Designing an antibody Fv against a Pirellulaceae ferredoxin

The target is the ferredoxin subunit of a naphthalene 1,2-dioxygenase system, possibly just one domain of it: MPNWIDVAAEADCQLGQALEVVAAKRMVAVYHTEEGYFATDGMCAHQGGPVGQGELCGNIVTCPWHGWQYDVTSGKHLLSSIHLDCYPVKVEDGRIWVDIPSDDEG

The starting Fv has these chains: VH: EVQLVQSGAEVKKPGESLRISCKGSGYTFTDYYIEWVRQMPGKGLEWMGDIFPGDSETNYSPSFQGHVTISADKSISTAYLQWSSLKASDTAMYYCARHKGPGRYGFAYWGQGTLVTVSS VL: DIVMTQTPLSLPVTPGEPASISCKSSQSLVYSKSGISFLTWYLQKPGQSPQLLIYWASFRASGVPDRFSGSGSGTDFTLKISRVEAEDVGVYYCQNLFQKPLTFGQGTKLEIK

Computed backbone of the complex, before any changes:
């Protein structure tokens, strides 16, 4: 079942920007590219750097801590097989929604 | 289901070598640090170090630098903790752990522990 | 290294009563741009591996009952149990996740008196 969460105003993530949000007990990064909106895990797999505060160029975000680069459309690190999870995004009525799995309570 | 399964208990003598293992399953092994934690009998938890299997980067607590070696074999999703020469003071429970999510979410998954006993 | 100091180290409690554990770090654990404090709480029940209770100072991990709550920011943190149950017996640890080494506090042993 989808778990759509309202994470930000559309105006808060302008074209070419990444945005860091906390939603569904996760840190999530949202990106506005020419191809639309994307979302991934918000912490770099390498050392936990804040990818949502990184520089976005086209579809490529650069983590500000150690410069790891990810394709935001797939979550894939450009130089390895490492990847971040991706989450579906929709924009409705000026709000950005992300489909983030709920934590299991078990 | 994310699981970390550790190798069985060990009884060793001072001066012997030892390698214990932690096998991860149910997730992409190369995407997460494996953390090693020591607990001496009746004592608290001590962070020993970790490895990021994706690039083999290792980090050691200063208390353990030079005393243990942390490594991984990503082809079999297994991390290792190794001593070249055990001391009686190495007698402890050793845990491996993984964070809840990528980054700094806290150690949500723990192995069952490997008890290492080092005595004459 | 960041030193994590827990008080008290021993905490006898009557079932049904509240409990509170303090953890202080020798330097700030705040991730400055996010405002998140990288402080974690664990419970180790007798004979078991540790289990994650709270991350980022105040977020309950999956399956952790509502009676557990974390608060604080920066250097001063508190774990509270609103009504202690018999199953809460064990040792509670705080941990720094801000920078390596990822140091633990000394532990607080919670016992039923």
């Amino acid at each position: 079942m989808p778990n759509w969460i309202d994470v930000a105003a559309e105006a808060d993530c302008q074209l070419g920007q990444a945005l860091e949000v906390v939603a569904a007990k996760r840190m999530v990064a949202v990106y506005h590219t020419e191809e639309g909106y994307f979302a991934t895990d918000g912490m770099c797999a390498h050392q936990g750097g804040p990818v949502g505060q990184g520089e976005l160029c086209g579809n490529i975000v650069t983590c500000p801590w150690h410069g790891w680069q990810y394709d935001v459309t797939s979550g894939k690190h450009l130089l390895s097989s490492i990847h971040l999870d991706c989450y579906p995004v929709k924009v409705e009525d000026g709000r950005i929604w992300v489909d983030i799995p709920s934590d299991d309570e078990g | 289901e994310v699981q970390l399964v550790q190798s069985g208990a060990e009884v060793k003598k001072p001066g012997e070598s030892l390698r214990i293992s932690c096998k991860g399953s149910g997730y992409t092994f190369t995407d997460y640090y494996i953390e090693w934690v020591r607990q001496m009998p009746g004592k608290g938890l001590e962070w020993m170090g970790d490895i990021f299997p994706g690039d083999s980067e290792t980090n050691y607590s200063p208390s353990f630098q030079g005393h243990v070696t942390i490594s991984a074999d990503k082809s079999i999703s297994t991390a290792y903790l190794q001593w070249s020469s055990l001391k009686a003071s190495d007698t402890a429970m050793y845990y491996c752990a993984r964070h809840k999510g990528p980054g700094r979410y806290g150690f949500a998954y723990w192995g069952q522990g490997t008890l290492v006993t080092v005595s004459s | 290294d960041i030193v994590m100091t827990q008080t008290p180290l021993s905490l006898p409690v009557t079932p049904g009563e509240p409990a509170s554990i303090s953890c202080k770090s020798s330097q700030s654990l705040v991730y400055s741009k996010s405002g998140i404090s990288f402080l974690t709480w664990y419970l180790q029940k007798p004979g078991q591996s540790p289990q994650l209770l709270i991350y980022w100072a105040s977020f309950r991990a999956s399956g952790v009952p509502d009676r557990f709550s974390g608060s604080g920011s920066g250097t001063d943190f508190t774990l509270k149990i609103s009504r202690v149950e018999a199953e809460d017996v064990g040792v509670y640890y705080c941990q720094n996740l801000f920078q390596k080494p990822l140091t633990f506090g000394q532990g607080t042993k919670l016992e039923i008196k």

The site consists mostly of loops, including Gly42 to Pro50 and the region around Ile82, with strand residues such as Val22, Arg26 and Met27. Binder residues are marked VH or VL, unmarked residues are the target's, and numbering is sequential along each chain. All structures and binding outcomes here are computed predictions, not assay results.

1. What happens with VL Tyr31 to Arg and VL Ser62 to Ala? The tyrosine rests against Pro50 and Trp65, while the serine grazes Asp103, Asp104 and Glu105. Result: The variant scores far below the starting design, with no reliable predicted pose. Arginine may suit those nonpolar rings poorly, though either edit could be responsible.

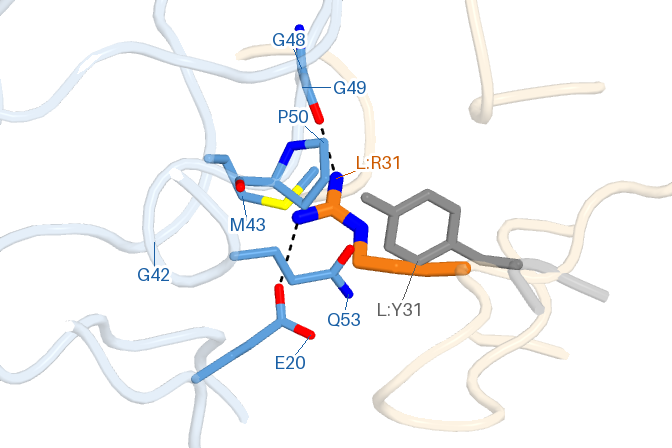
VL Tyr31 to Arg near Met43 and Pro50, with the old side chain gray, the new one orange and target residues blue. Dashes in these pictures mark polar contacts in a single prediction; a bond that most other predictions lack is treated as absent in the text.

2. How do VH Tyr105 to Arg and VL Tyr55 to Phe fare? VH Tyr105 lies against Arg26 and Met43 and hydrogen-bonds to the Met27 backbone. VL Tyr55, a framework residue, touches Lys25 and bonds to its backbone. Result: A much weaker binder is expected, and the model cannot place it confidently. Both edits remove a hydroxyl, so lost backbone bonds are a plausible cause.

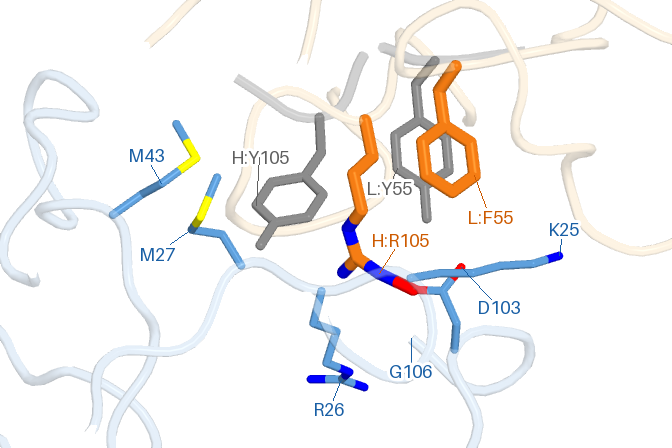
VH Tyr105 to Arg and VL Tyr55 to Phe, with Lys25, Arg26, Met27 and Met43.

3. What about VL Phe59 to Met with VL Ser62 to Lys? The phenylalanine covers Val22 and Lys25, and the serine skirts the acidic tail. Result: By the model, binding is far less likely, and the pose is uncertain. Lysine should complement that tail, so the lost ring may be the cost, but neither edit is isolated.

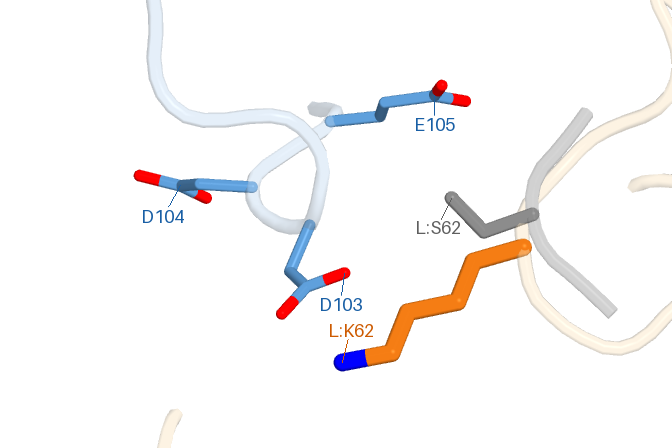
VL Ser62 to Lys beside Asp103, Asp104 and Glu105.

4. What follows from VH Asp31 to Asn and VH Tyr105 to Phe? The aspartate brushes Ala45, Ile82 and His83, while the tyrosine contacts Arg26, Met43 and the Met27 backbone. Result: The pair scores far below the current lead and gives no dependable pose. The tyrosine's hydroxyl may matter, although removing the aspartate's charge could also contribute.

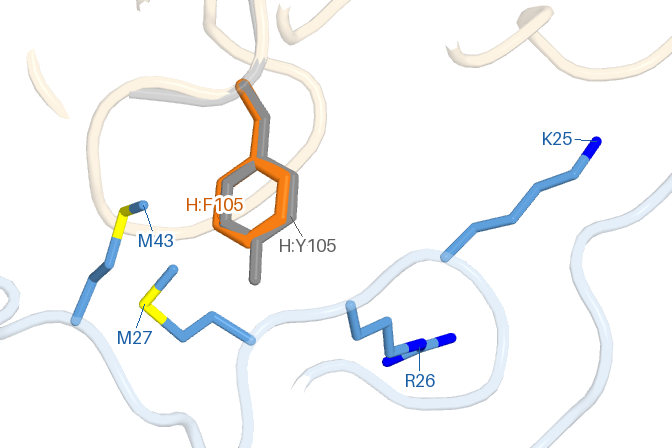
VH Tyr105 to Phe, overlaid on the earlier pose, with Arg26, Met27 and Met43.

5. What does VH Pro102 to Ile do alone? This CDR-H3 proline only just reaches Asp41 and Met43. Result: The variant is expected to be a weaker binder, and its placement is unclear. Such slight contacts do not explain the drop; proline's rigid backbone may help shape the loop.

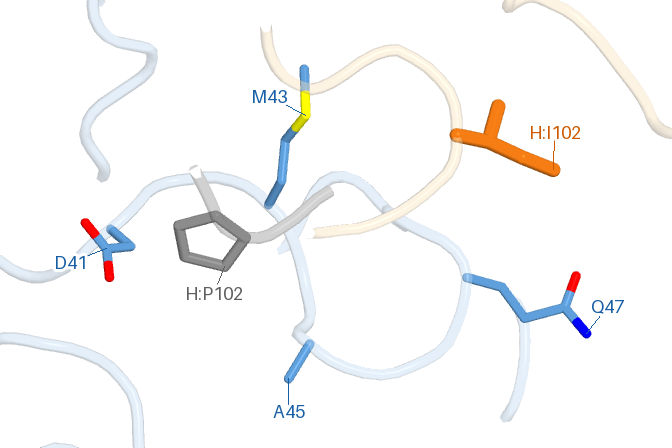
VH Pro102 to Ile, overlaid on the earlier pose, near Asp41 and Met43.

6. And VH Pro102 to Glu with VL Tyr31 to Gln? The proline sits lightly by Asp41 and Met43, and the tyrosine leans on Pro50 and Trp65. Result: The model finds binding much less likely and settles on no pose. Losing either the loop constraint or the aromatic face would fit the earlier variants at these positions.

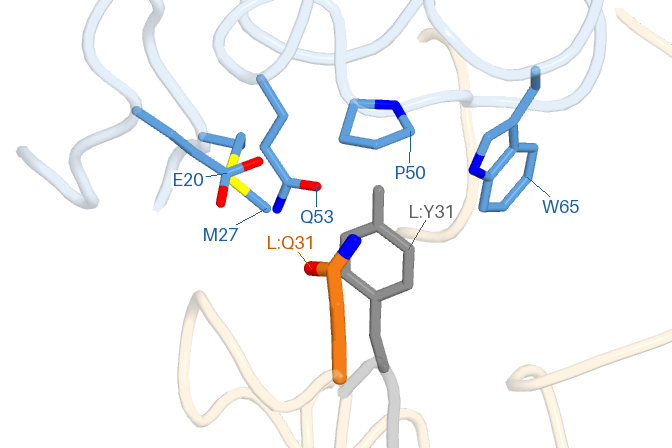
VL Tyr31 to Gln, with Met27, Pro50 and Trp65.

7. Where do VH Tyr33 to Glu and VH Glu57 to Asp lead? The tyrosine lies against Gln47, and the glutamate hydrogen-bonds to His46 and Gln47. Result: This variant scores above the current lead and replaces it, so both edits carry forward. VH Glu33 only grazes Gln47, while VH Asp57 keeps both bonds and also presses against His46. The shorter acid may fit more snugly, but the credit cannot be divided.

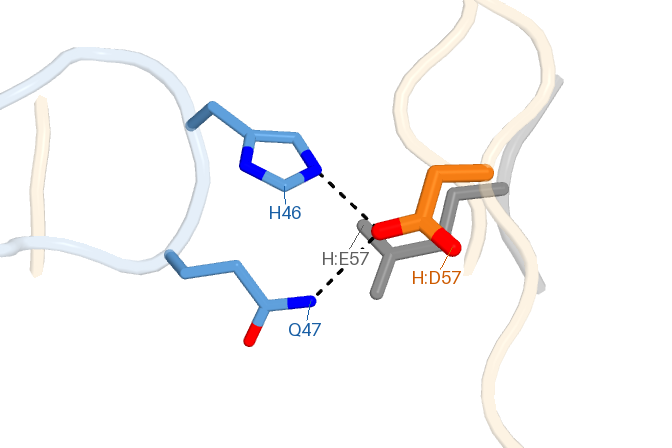
VH Glu57 to Asp beside His46 and Gln47.

8. What comes of VH Gly101 to Arg? The glycine has no lasting contact with the target. Result: A stronger binder is expected, and it becomes the current lead. The arginine forms salt bridges with Asp41 and Asp85, hydrogen-bonds to Tyr87 and lies along Arg26, while VH Pro102 gains contact with Ala45. Reaching two acids probably outweighs the repulsion from Arg26.

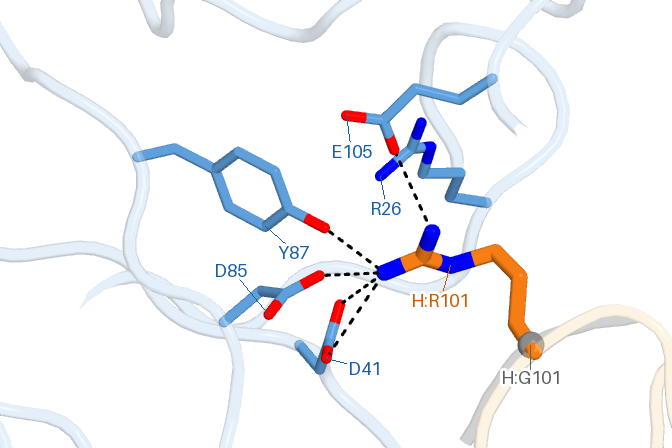
VH Gly101 to Arg among Arg26, Asp41, Asp85 and Tyr87.

9. What is the effect of VH Arg104 to Thr and VL Ile36 to Phe? The arginine bonds to the Gln47 backbone and rests on Trp65; the isoleucine touches Val22. Result: The variant scores far below the current lead, without a trustworthy pose. Threonine may be too short to reach those partners, or phenylalanine too bulky for its space.

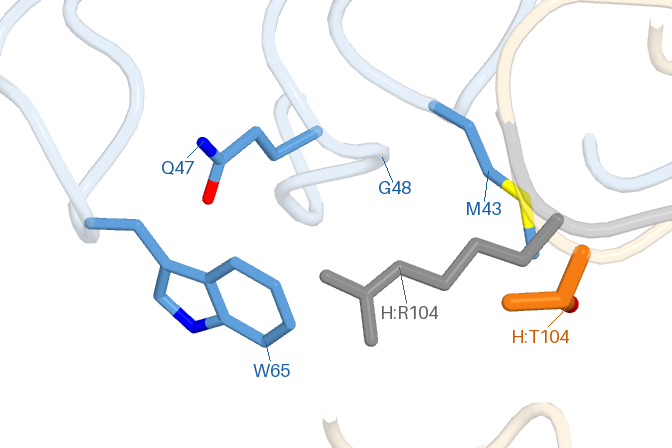
VH Arg104 to Thr, with Gln47 and Trp65.

10. How does the Fv respond to VH Phe52 to Leu and VL Trp56 to Glu? The phenylalanine meets Ala45, His46, Trp68 and Ile82, and the tryptophan spans Arg26, Met27 and Met43. Result: Binding is far less likely by the model, which finds no convincing pose. Two broad aromatic contacts disappear together, and an acid probably suits the methionines poorly.

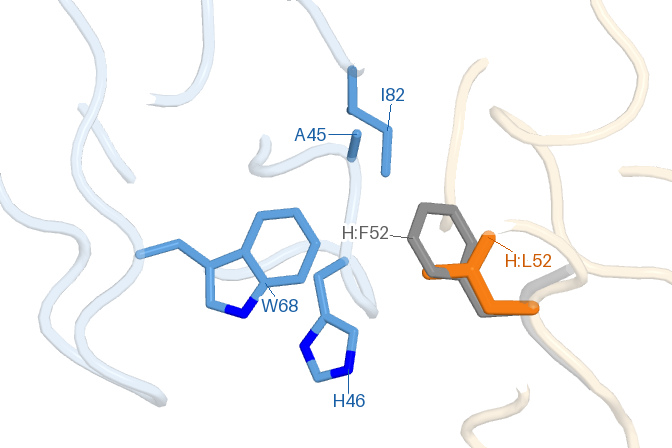
VH Phe52 to Leu, overlaid on the earlier pose, with Ala45, His46, Trp68 and Ile82.

11. What about VL Ser32 to Leu with VL Phe59 to Ile? The serine hydrogen-bonds to Glu20, and the phenylalanine covers Val22 and Lys25. Result: This is expected to be a much weaker binder. VL Leu32 makes no lasting contact, VL Ile59 keeps only Lys25, and VL Arg60 loses its backbone bond to Lys25. VH Arg101 gains a bond to the Gly106 backbone, which apparently cannot offset these losses.

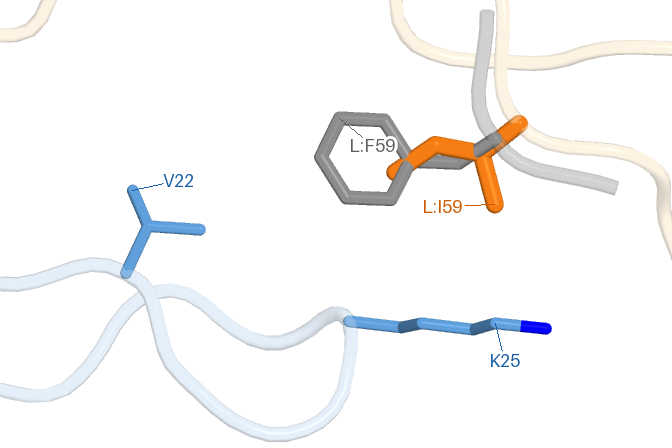
VL Phe59 to Ile beside Val22 and Lys25.

12. How does VL Ser62 to Leu fare alone? In the current lead, this serine just brushes Asp103. Result: It scores about level with the current lead and is not kept. The leucine touches Asp104, and VH Lys100 gains a salt bridge to that same residue. Contacts with this possibly mobile tail seem to add little.

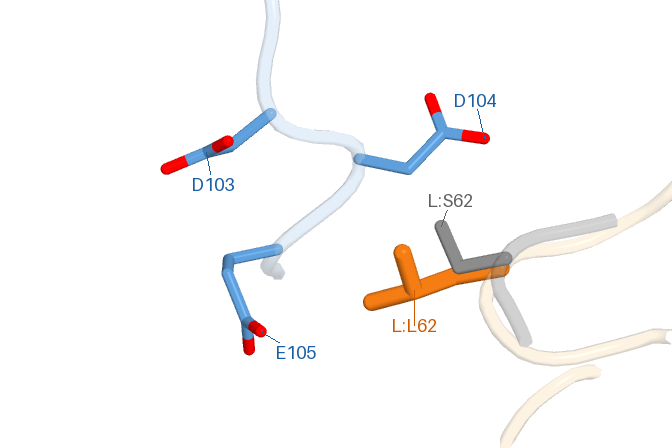
VL Ser62 to Leu near Asp103, Asp104 and Glu105.

13. What happens with VH Gly54 to Tyr and VL Phe38 to Leu? The glycine hardly reaches Ile82, and the phenylalanine sits against Met43. Result: The variant scores far above the current lead and takes over with both edits. VH Tyr54 lies on Ser80 and Ile82, while VL Leu38 only grazes Met43. VL Tyr31 gains a bond to the Gly49 backbone, and VL Ser34 bonds to Glu20 through its own backbone and touches Met27. Three contacts go: VH Phe52 with Ala45, VH Asp55 with His46 and VL Ile36 with Val22. The new ring may cover unused surface while the smaller leucine lets CDR-L1 resettle, though neither edit is tested alone.

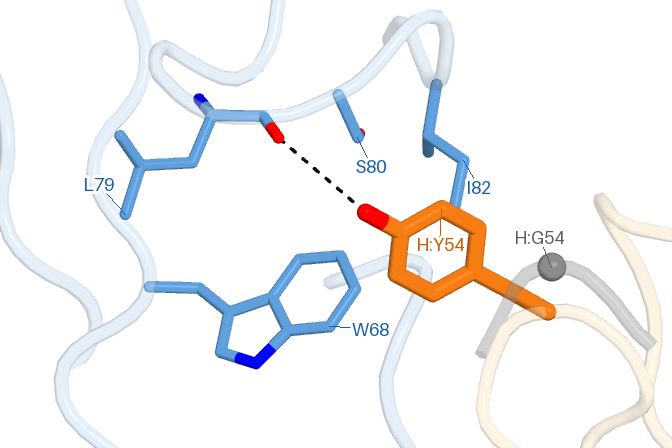
VH Gly54 to Tyr, with Trp68, Leu79, Ser80 and Ile82.

14. What do VH Lys100 to Phe and VL Ile36 to Val change? The lysine now has no persistent target contact, and the isoleucine touches Met27. Result: Predicted binding is essentially unchanged, so the current lead stays. VH Phe100 meets Asp103, VL Val36 retains Met27, and VL Lys33 gains contact with Gln53. Valine probably preserves enough of the nonpolar contact.

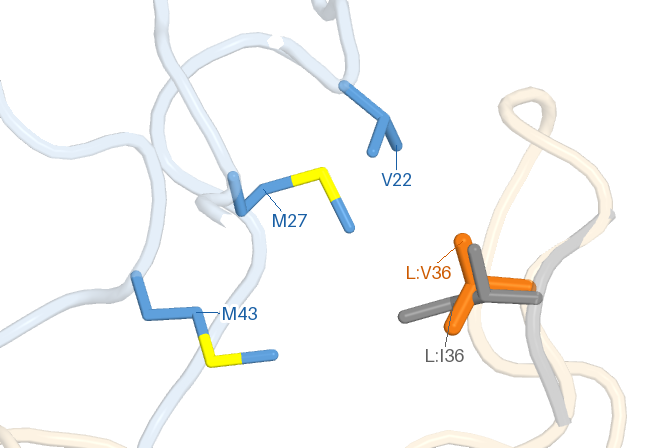
VL Ile36 to Val, with Val22, Met27 and Met43.

15. What does VH Tyr105 to Arg do by itself? The tyrosine still lies against Arg26 and Met43 and bonds to the Met27 backbone. Result: The model rates it less likely to bind than the current lead. The arginine gives up those contacts for a bond to the Gly106 backbone, and VH Lys100 pairs with Glu105. These tail contacts seem a poor substitute for a ring seated in the central patch.

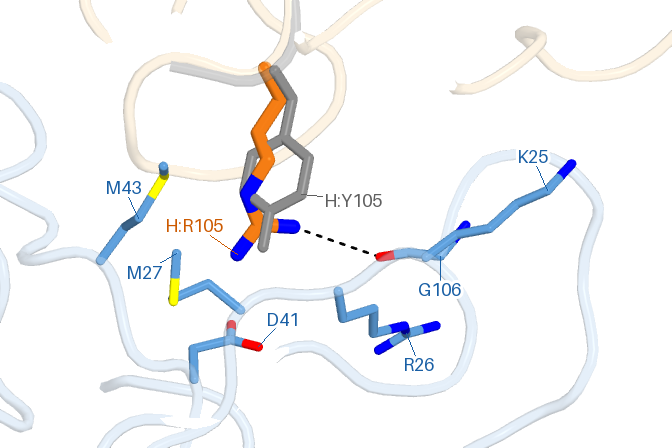
VH Tyr105 to Arg, with Arg26, Met27, Met43 and Gly106.

The best design overall is variant 13, which has a confidently modelled interface and is expected to be a much stronger binder than the start. It carries VH Glu33, VH Tyr54, VH Asp57, VH Arg101 and VL Leu38: VH: EVQLVQSGAEVKKPGESLRISCKGSGYTFTDYEIEWVRQMPGKGLEWMGDIFPYDSDTNYSPSFQGHVTISADKSISTAYLQWSSLKASDTAMYYCARHKRPGRYGFAYWGQGTLVTVSS VL: DIVMTQTPLSLPVTPGEPASISCKSSQSLVYSKSGISLLTWYLQKPGQSPQLLIYWASFRASGVPDRFSGSGSGTDFTLKISRVEAEDVGVYYCQNLFQKPLTFGQGTKLEIK

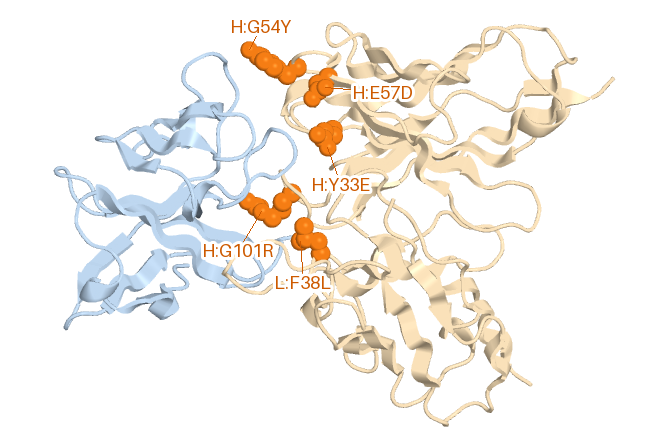
The final complex, with the target pale blue, the binder pale orange and side chains that differ from the start as orange spheres.

What does this target want from a binder? The predictions favor aromatic cover: VH Tyr105 and VL Trp56 over Arg26, Met27 and Met43; VL Tyr31 on Pro50 and Trp65; VL Phe59 on Val22 and Lys25; and VH Phe52 and VH Tyr54 around Ile82. They also favor well-placed polar groups: VH Arg101 reaching Asp41 and Asp85, a short acid at VH 57 for His46 and Gln47, VH Arg104 and VL Tyr55 bonding to the target's backbone, and VL Ser32 beside Glu20.

Single edits support VH Arg101, VH Pro102 and VH Tyr105 most directly; the other preferences rest on paired edits and modelled contacts. The predictions argue against replacing that proline, trading the listed aromatics for charged or smaller side chains, or relying on extra contacts with the acidic tail.